Editing a nanobody against a bacterial winged helix-turn-helix regulator

The target is a bacterial transcriptional regulator of the winged helix-turn-helix family. Its site spans helices, strands and connecting loops, where glutamates lie among nonpolar side chains.

Target sequence: MRENGVVSIPAPTKPQLDAAARTFSLLATPVRLHLVALASEGEYDVGTLSELVGVSIATVSQHLSKLRLAGIISARREGRRQIYTVEDPHVIAMVEQILEHIAPDGTIAPDE

Starting nanobody sequence: EVQLVESGGGVVQPGGSLRLSCAASGFSFSLQIMYWYRQAAGIERELIASIMGEVTTYYVDSVKGRFTISRDNSENTMYLQMNSLRAEDTGLYYCAKLPRNVVASLVQPPSYMDVWGQGTLVTVSS

Every structure and binding outcome here comes from computation rather than experiment. Numbering runs sequentially along each chain, without an antibody scheme. All edits are to the binder, in or beside its recognition loops, CDR1 to CDR3. Each step is compared with the working design, the best so far.

Q: In step 1, what follows from Gln32→Asn in CDR1 and Gly53→Asn in CDR2? Gln32 hydrogen-bonds to the backbone of target Glu41, and Gly53 grazes target Leu52.

A: Predicted affinity rises, and both edits are kept. Asn32 only brushes target Glu41, while Asn53 hydrogen-bonds to the backbone of target Glu51. That new bond may explain the gain, although neither edit is tested alone.

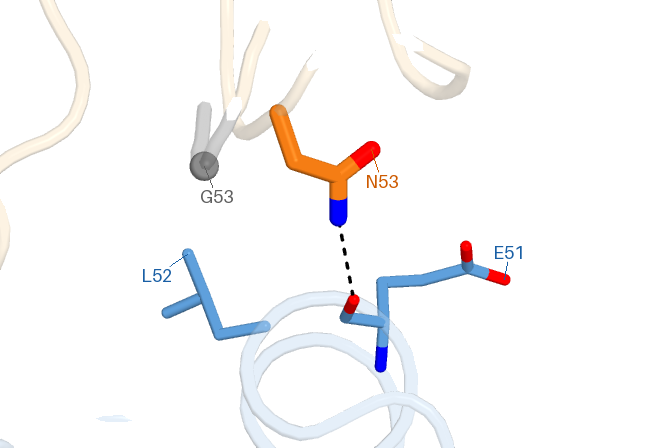
Gly53→Asn near target Glu51 and Leu52, with the old residue gray, the new one orange and target residues blue. Only one of the repeated predictions is pictured each time, with dashes for its possible hydrogen bonds; some don't hold up in repeat predictions, and the text doesn't count them.

Q: Binder Asn32 makes only light contact with target Glu41. How does Asn32→Tyr fare in step 2?

A: It is strongly disfavored by the calculation and is dropped. No reliable binding arrangement emerges, perhaps because a large ring cannot fit where the amides of Gln and Asn do.

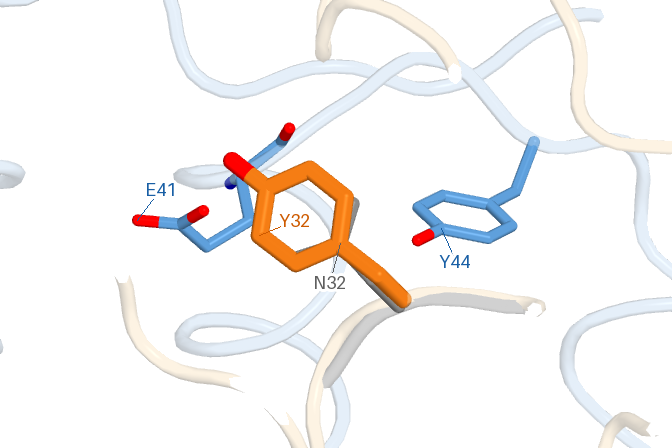
Asn32→Tyr overlaid on the earlier structure, near target Glu41 and Tyr44.

Q: Step 3 pairs Ser28→Thr with Ile33→Leu in CDR1. Ser28 rests against target Glu41, and Ile33 skims target Thr48. What happens?

A: The pair is predicted to be tolerated but brings no gain, so the working design stands. Thr28 grazes target Glu41 and Leu33 grazes target Tyr44, suggesting that these conservative swaps do little at the interface.

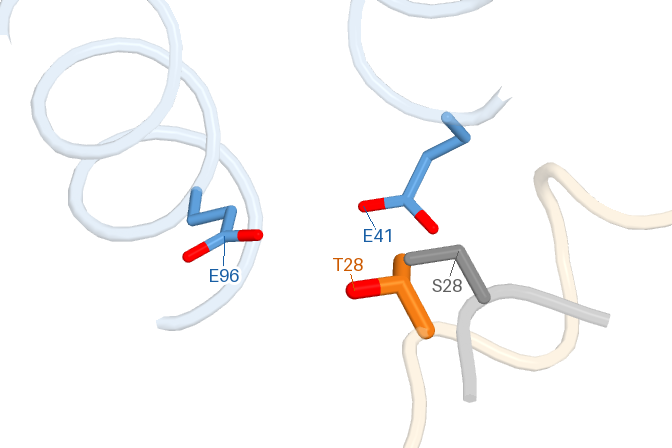
Ser28→Thr near target Glu41 and Glu96.

Q: What does Ser28→Arg do in step 4, replacing the same small residue beside target Glu41?

A: The predicted effect is positive, and Arg28 joins the working design. It lies against target Glu41 and Leu99 and hydrogen-bonds to the backbone of Glu96. Its length and positive charge probably suit this acidic stretch.

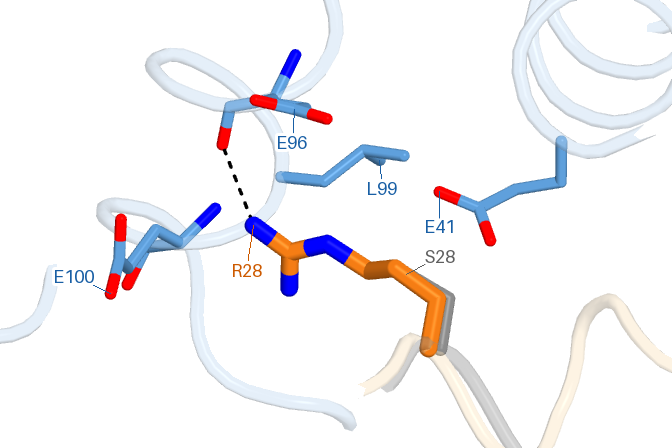
Ser28→Arg among target Glu41, Glu96, Leu99 and Glu100.

Q: In CDR3, Arg100 hydrogen-bonds to the backbone of target Ser40 and leans on Glu41, while binder Asn101 brushes target Glu43. What of Arg100→Asn with Asn101→Phe in step 5?

A: Predicted affinity falls sharply, and both are discarded. The binder cannot be placed with confidence. Losing a long cationic side chain could be responsible, as could adding a bulky ring.

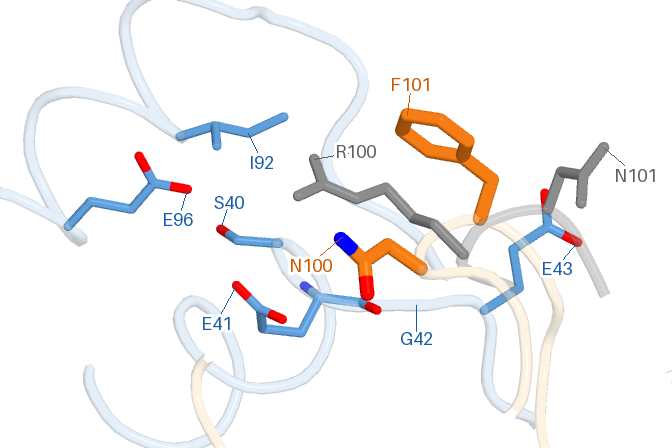
Arg100→Asn and Asn101→Phe overlaid on the earlier structure, near target Ser40, Glu41 and Glu43.

Q: Step 6 combines Leu31→Trp in CDR1 with Thr56→Arg in CDR2. Leu31 nestles against target Ala37, Leu38 and Glu41, and its backbone hydrogen-bonds to target Tyr44. Thr56 touches and hydrogen-bonds to target Glu51. What is the result?

A: The pair is predicted to be highly damaging and is rejected. The modelled complex is too uncertain to read. Trp may overfill the space around Leu31, and Arg may be too long to replace the threonine's bond.

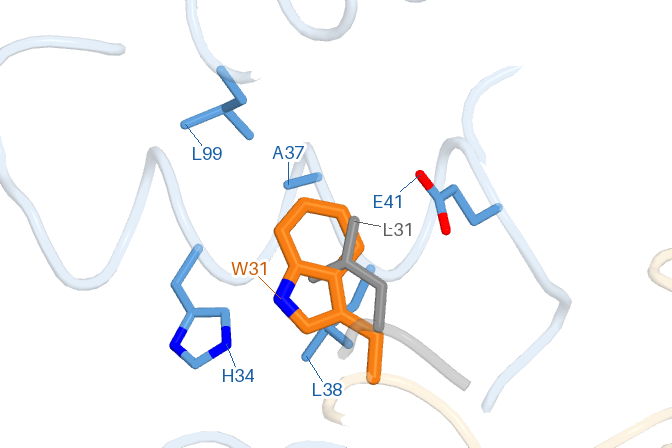
Leu31→Trp near target His34, Ala37, Leu38 and Glu41.

Q: How do Leu31→Tyr and Ile33→Leu fare in step 7? Leu31 holds the same contacts around target Leu38, and Ile33 skims target Thr48.

A: The predicted effect is strongly negative, so neither is kept. Again there is no dependable arrangement. Since Leu33 appears in the tolerated pair of step 3, the ring at position 31 is the likelier cause.

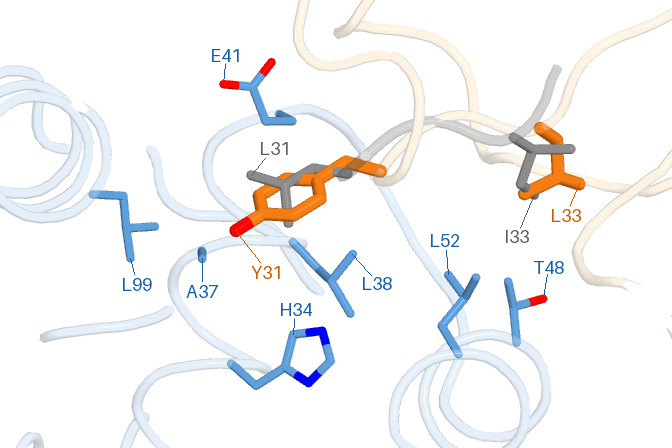
Leu31→Tyr and Ile33→Leu near target Ala37, Leu38, Thr48 and Leu52.

Q: Step 8 makes Arg28→Asn and, in CDR3, Ala104→Gln. Arg28 reaches target Glu41, Glu96 and Leu99. Ala104 sits on target Tyr44 and shares a backbone-to-backbone hydrogen bond with target Glu43. What changes?

A: Predicted affinity is about level, and the working design stays. Asn28 only grazes target Glu41, while Gln104 keeps the backbone bond and touches target Gly42 as well as Tyr44. A gain at one position may offset a loss at the other.

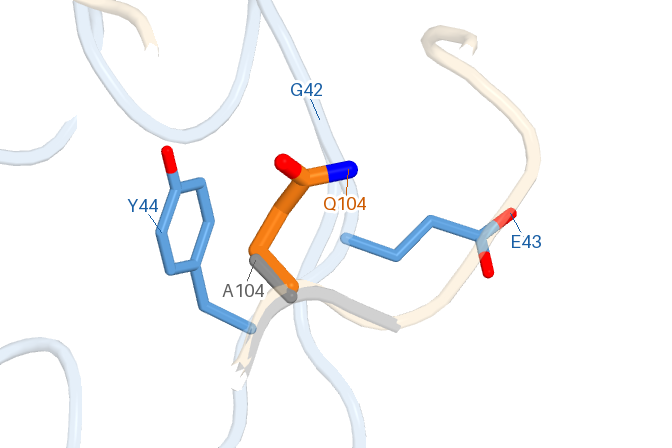
Ala104→Gln beside target Gly42, Glu43 and Tyr44.

Q: What if Arg28→Asn comes with Met52→Asn, as in step 9? Arg28 has the same partners, and Met52 in CDR2 lies across target Glu51 and Leu52.

A: This pair is heavily disfavored by the calculation and is set aside. No trustworthy placement is found. Comparison with step 8 points to lost nonpolar bulk at position 52, although losing Arg28 may contribute.

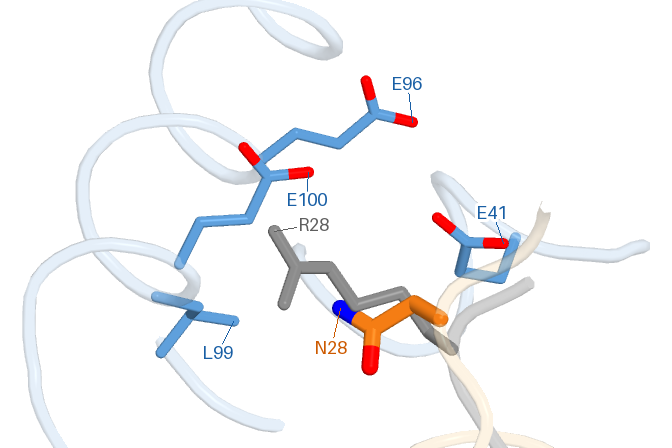
Arg28→Asn near target Glu41, Glu96 and Leu99.

Q: Step 10 tries Met52→Tyr with Val103→His. Met52 covers target Glu51 and Leu52, and Val103 in CDR3 rests on target Glu43 and Ile83. How do the rings fare?

A: They are predicted to be tolerated, with no clear gain, and are not carried forward. Tyr52 contacts target His34, Leu38 and Leu52, hydrogen-bonding to His34. His103 keeps the valine's partners and also touches and hydrogen-bonds to target Arg81. Binder Ile33 now meets target Leu52, and binder Thr56 bonds to the backbone of target Glu51. However, binder Leu31 and Asn53 lose their hydrogen bonds, which may cancel these additions.

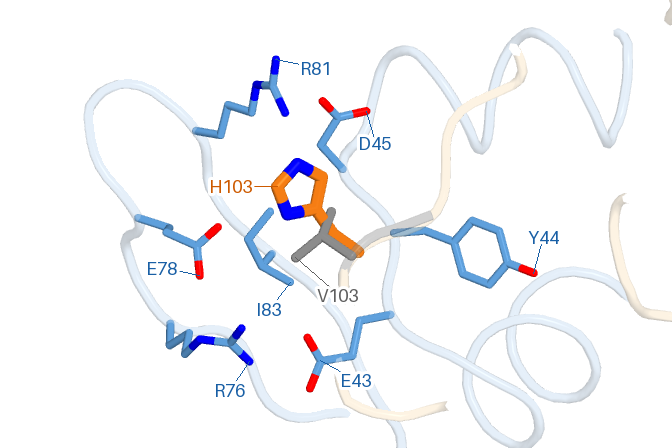
Val103→His near target Glu43, Arg81 and Ile83.

Q: In step 11, what comes of Arg28→Ser with Arg100→Lys? Arg28 spans target Glu41, Glu96 and Leu99, and Arg100 engages target Ser40 and Glu41.

A: Predicted affinity falls, and the pair is dropped. Lys100 reproduces the arginine's contacts, whereas Ser28 reaches only target Glu41. Undoing step 4 is the probable cost.

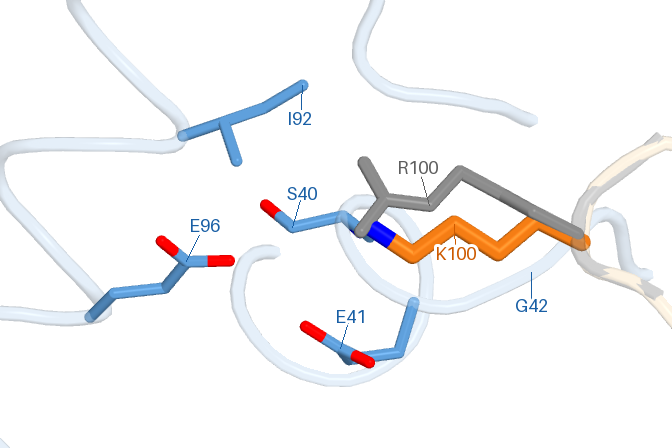
Arg100→Lys near target Ser40, Glu41 and Gly42.

Q: Step 12 makes Leu31→Ile and Asn32→Thr. Leu31 sits against target Ala37, Leu38 and Glu41, and in the working design Asn32 now hydrogen-bonds to that glutamate. What is the effect?

A: The edits are predicted to be severely damaging and are discarded. The binder's position becomes uncertain. Both new side chains branch next to the backbone, which may distort a closely fitted loop, but their effects cannot be separated.

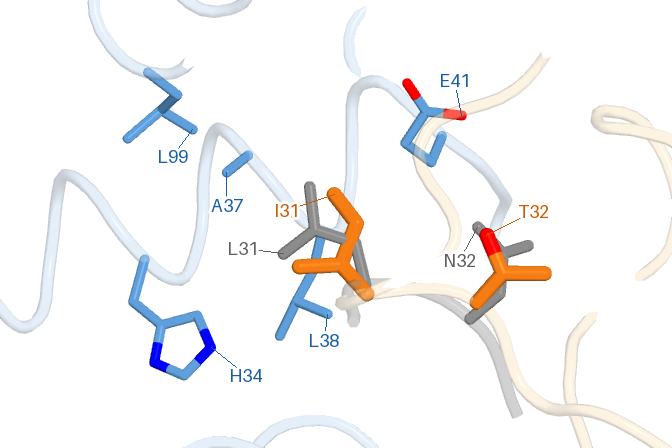
Leu31→Ile and Asn32→Thr near target Ala37, Leu38 and Glu41.

Q: Binder Met52 lies on target Glu51 and Leu52, and binder Asn53 bonds to that glutamate's backbone. How do Met52→Arg and Asn53→Arg fare in step 13?

A: Predicted affinity falls steeply, and neither stays. No convincing complex forms despite the nearby negative charge. Adjacent arginines may crowd the loop or bury charge against target Leu52.

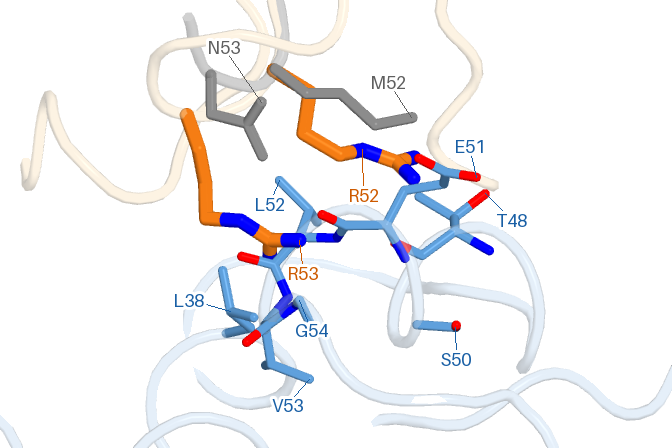
Met52→Arg and Asn53→Arg overlaid on the earlier structure, near target Leu38, Glu51 and Leu52.

Q: Neither Phe29 in CDR1 nor Tyr112 in CDR3 touches the target consistently. What do Phe29→Leu and Tyr112→Asp do in step 14?

A: They are favored by the calculation and enter the working design. Neither new residue makes a lasting contact. Binder Arg28 loses its hold on target Glu41 and Glu96, and binder Thr56 no longer presses against target Glu51. The contacts do not explain the gain.

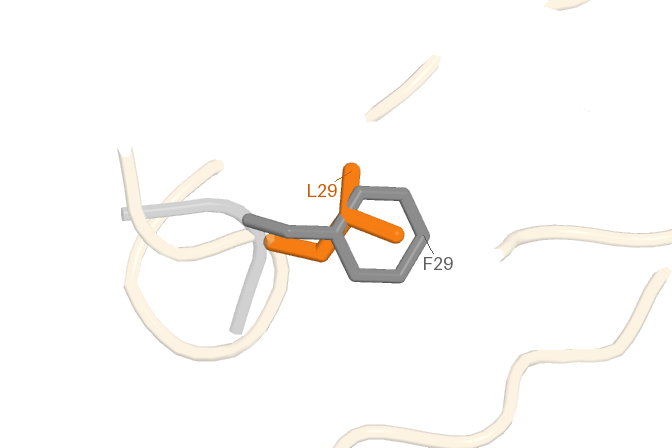
Phe29→Leu, with no target residue near enough to draw.

Q: Step 15 pairs Arg28→Thr with Arg100→Lys. Arg28 now rests on target Leu99, and Arg100 bonds to the backbone of target Ser40. What follows?

A: The predicted effect is negative, leaving the working design unchanged. Lys100 touches target Ser40 and Glu41 and bonds to the backbones of Ser40 and Val86, but binder Thr28 has no stable partner. Losing Arg28 probably outweighs anything the lysine adds.

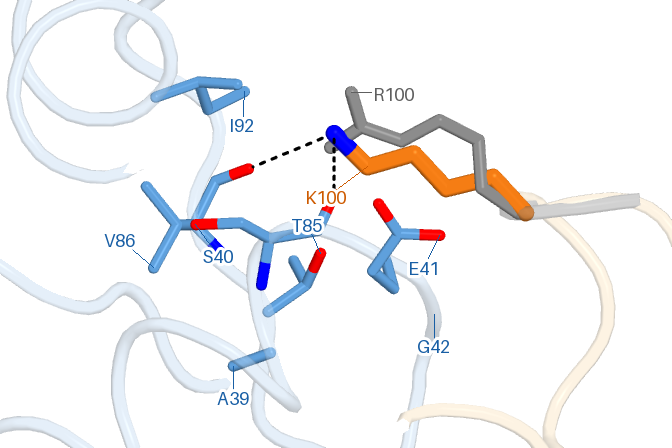
Arg100→Lys near target Ser40, Glu41 and Val86.

Q: Binder Val103 sits against target Glu43 and Ile83. What does Val103→Lys do in step 16?

A: It is strongly disfavored by the calculation and is rejected. Lys103 still meets target Ile83, and binder Arg100 settles against target Ser40, but the new charge lies close to target Arg81. Repulsion is the likely cause, consistent with the tolerance of mostly neutral His in step 10.

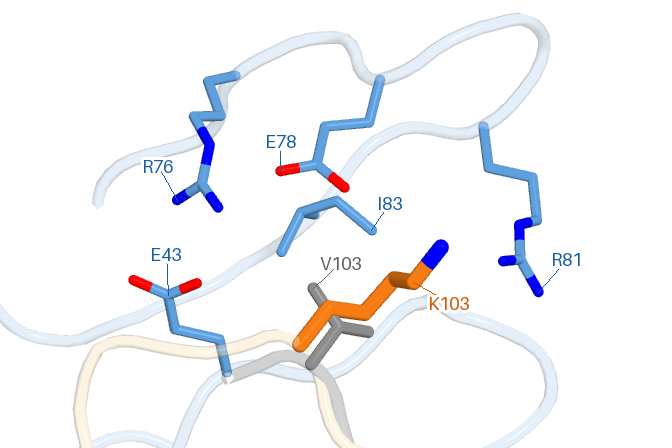
Val103→Lys near target Glu43, Arg81 and Ile83.

Q: In step 17, how do Phe27→Lys and Arg28→Asn fare in CDR1? Phe27 brushes target Glu41, and Arg28 leans on target Leu99.

A: Predicted affinity falls, so both are dropped. Lys27 forms a salt bridge with target Glu41, and binder Met52 reaches target Leu38, but Asn28 has no lasting contact. Binder Leu31 loses target Leu38 and Tyr44, and binder Asn32 loses its bond to target Glu41. The salt bridge apparently cannot repay these losses.

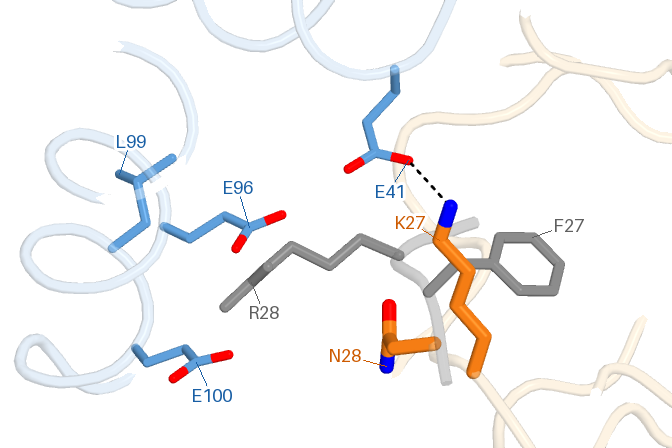
Phe27→Lys and Arg28→Asn near target Glu41, Glu96 and Leu99.

Q: Step 18 combines Arg100→Lys with Leu106→Ile in CDR3. Arg100 bonds to the backbone of target Ser40, and Leu106 has no regular target partner. What happens?

A: The pair is predicted to be advantageous and is kept. Lys100 lies along target Ser40, Glu41 and Gly42 and hydrogen-bonds to Thr85 and the Val86 backbone. Binder Ile106 makes no lasting contact, while binder Ile33 gains target Tyr44 and binder Asn53 bonds to the backbone of target Leu52. Lysine plausibly helps, its benefit masked in steps 11 and 15 by the loss of Arg28, but Ile106 may contribute indirectly.

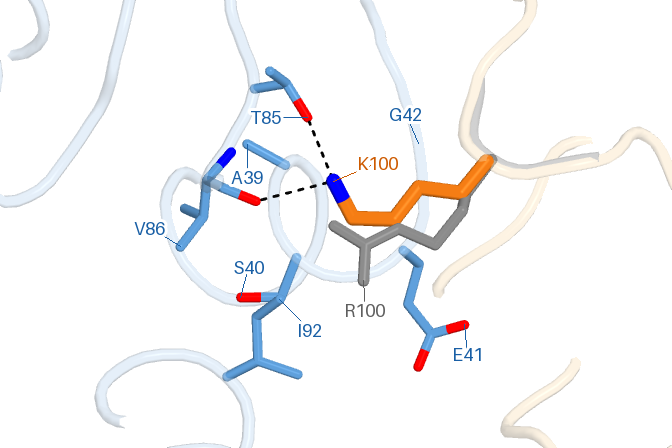
Arg100→Lys near target Ser40, Gly42, Thr85 and Val86.

This working design is the overall best, with a confidently modelled interface and a predicted affinity far above the start. It carries Ser28→Arg, Phe29→Leu, Gln32→Asn, Gly53→Asn, Arg100→Lys, Leu106→Ile and Tyr112→Asp.

Final sequence: EVQLVESGGGVVQPGGSLRLSCAASGFRLSLNIMYWYRQAAGIERELIASIMNEVTTYYVDSVKGRFTISRDNSENTMYLQMNSLRAEDTGLYYCAKLPKNVVASIVQPPSDMDVWGQGTLVTVSS

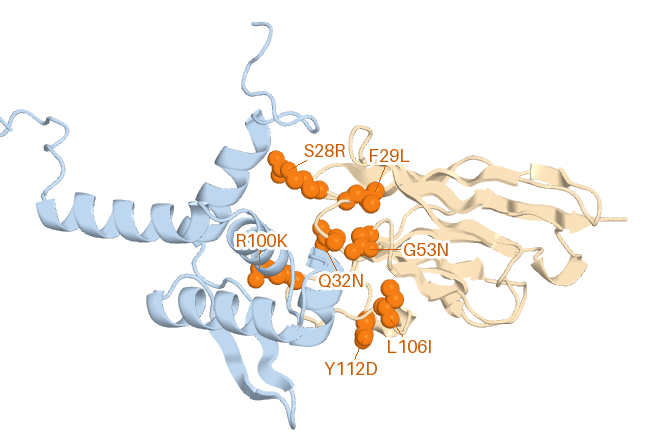
The final complex, with the target pale blue, the binder pale orange and side chains that differ from the start as orange spheres.

In CDR1, the predictions favor a long cationic residue at position 28, where Arg ends up against target Leu99 and in a salt bridge with Glu96. They favor Leu at 31, fitted against target Ala37, Leu38 and Glu41, and a compact amide at 32 that bonds to that glutamate. In CDR2, they favor a sizeable uncharged residue at 52 over target Leu52, with small hydrogen-bonding residues at 53 and 56 beside target Glu51.

In CDR3, they favor a long cation at 100 that reaches the target backbone around Ser40 or Val86, an uncharged residue at 103 against target Ile83, and a backbone bond from 104 to target Glu43.

They disfavor Tyr at 32 and Lys at 103, near target Arg81. Paired edits also argue, less directly, against rings or Ile at 31, Asn or Arg at 52, and Asn at 100. Although the site is rich in glutamates, positive charge is predicted to help only where the side chain also fits its neighbors.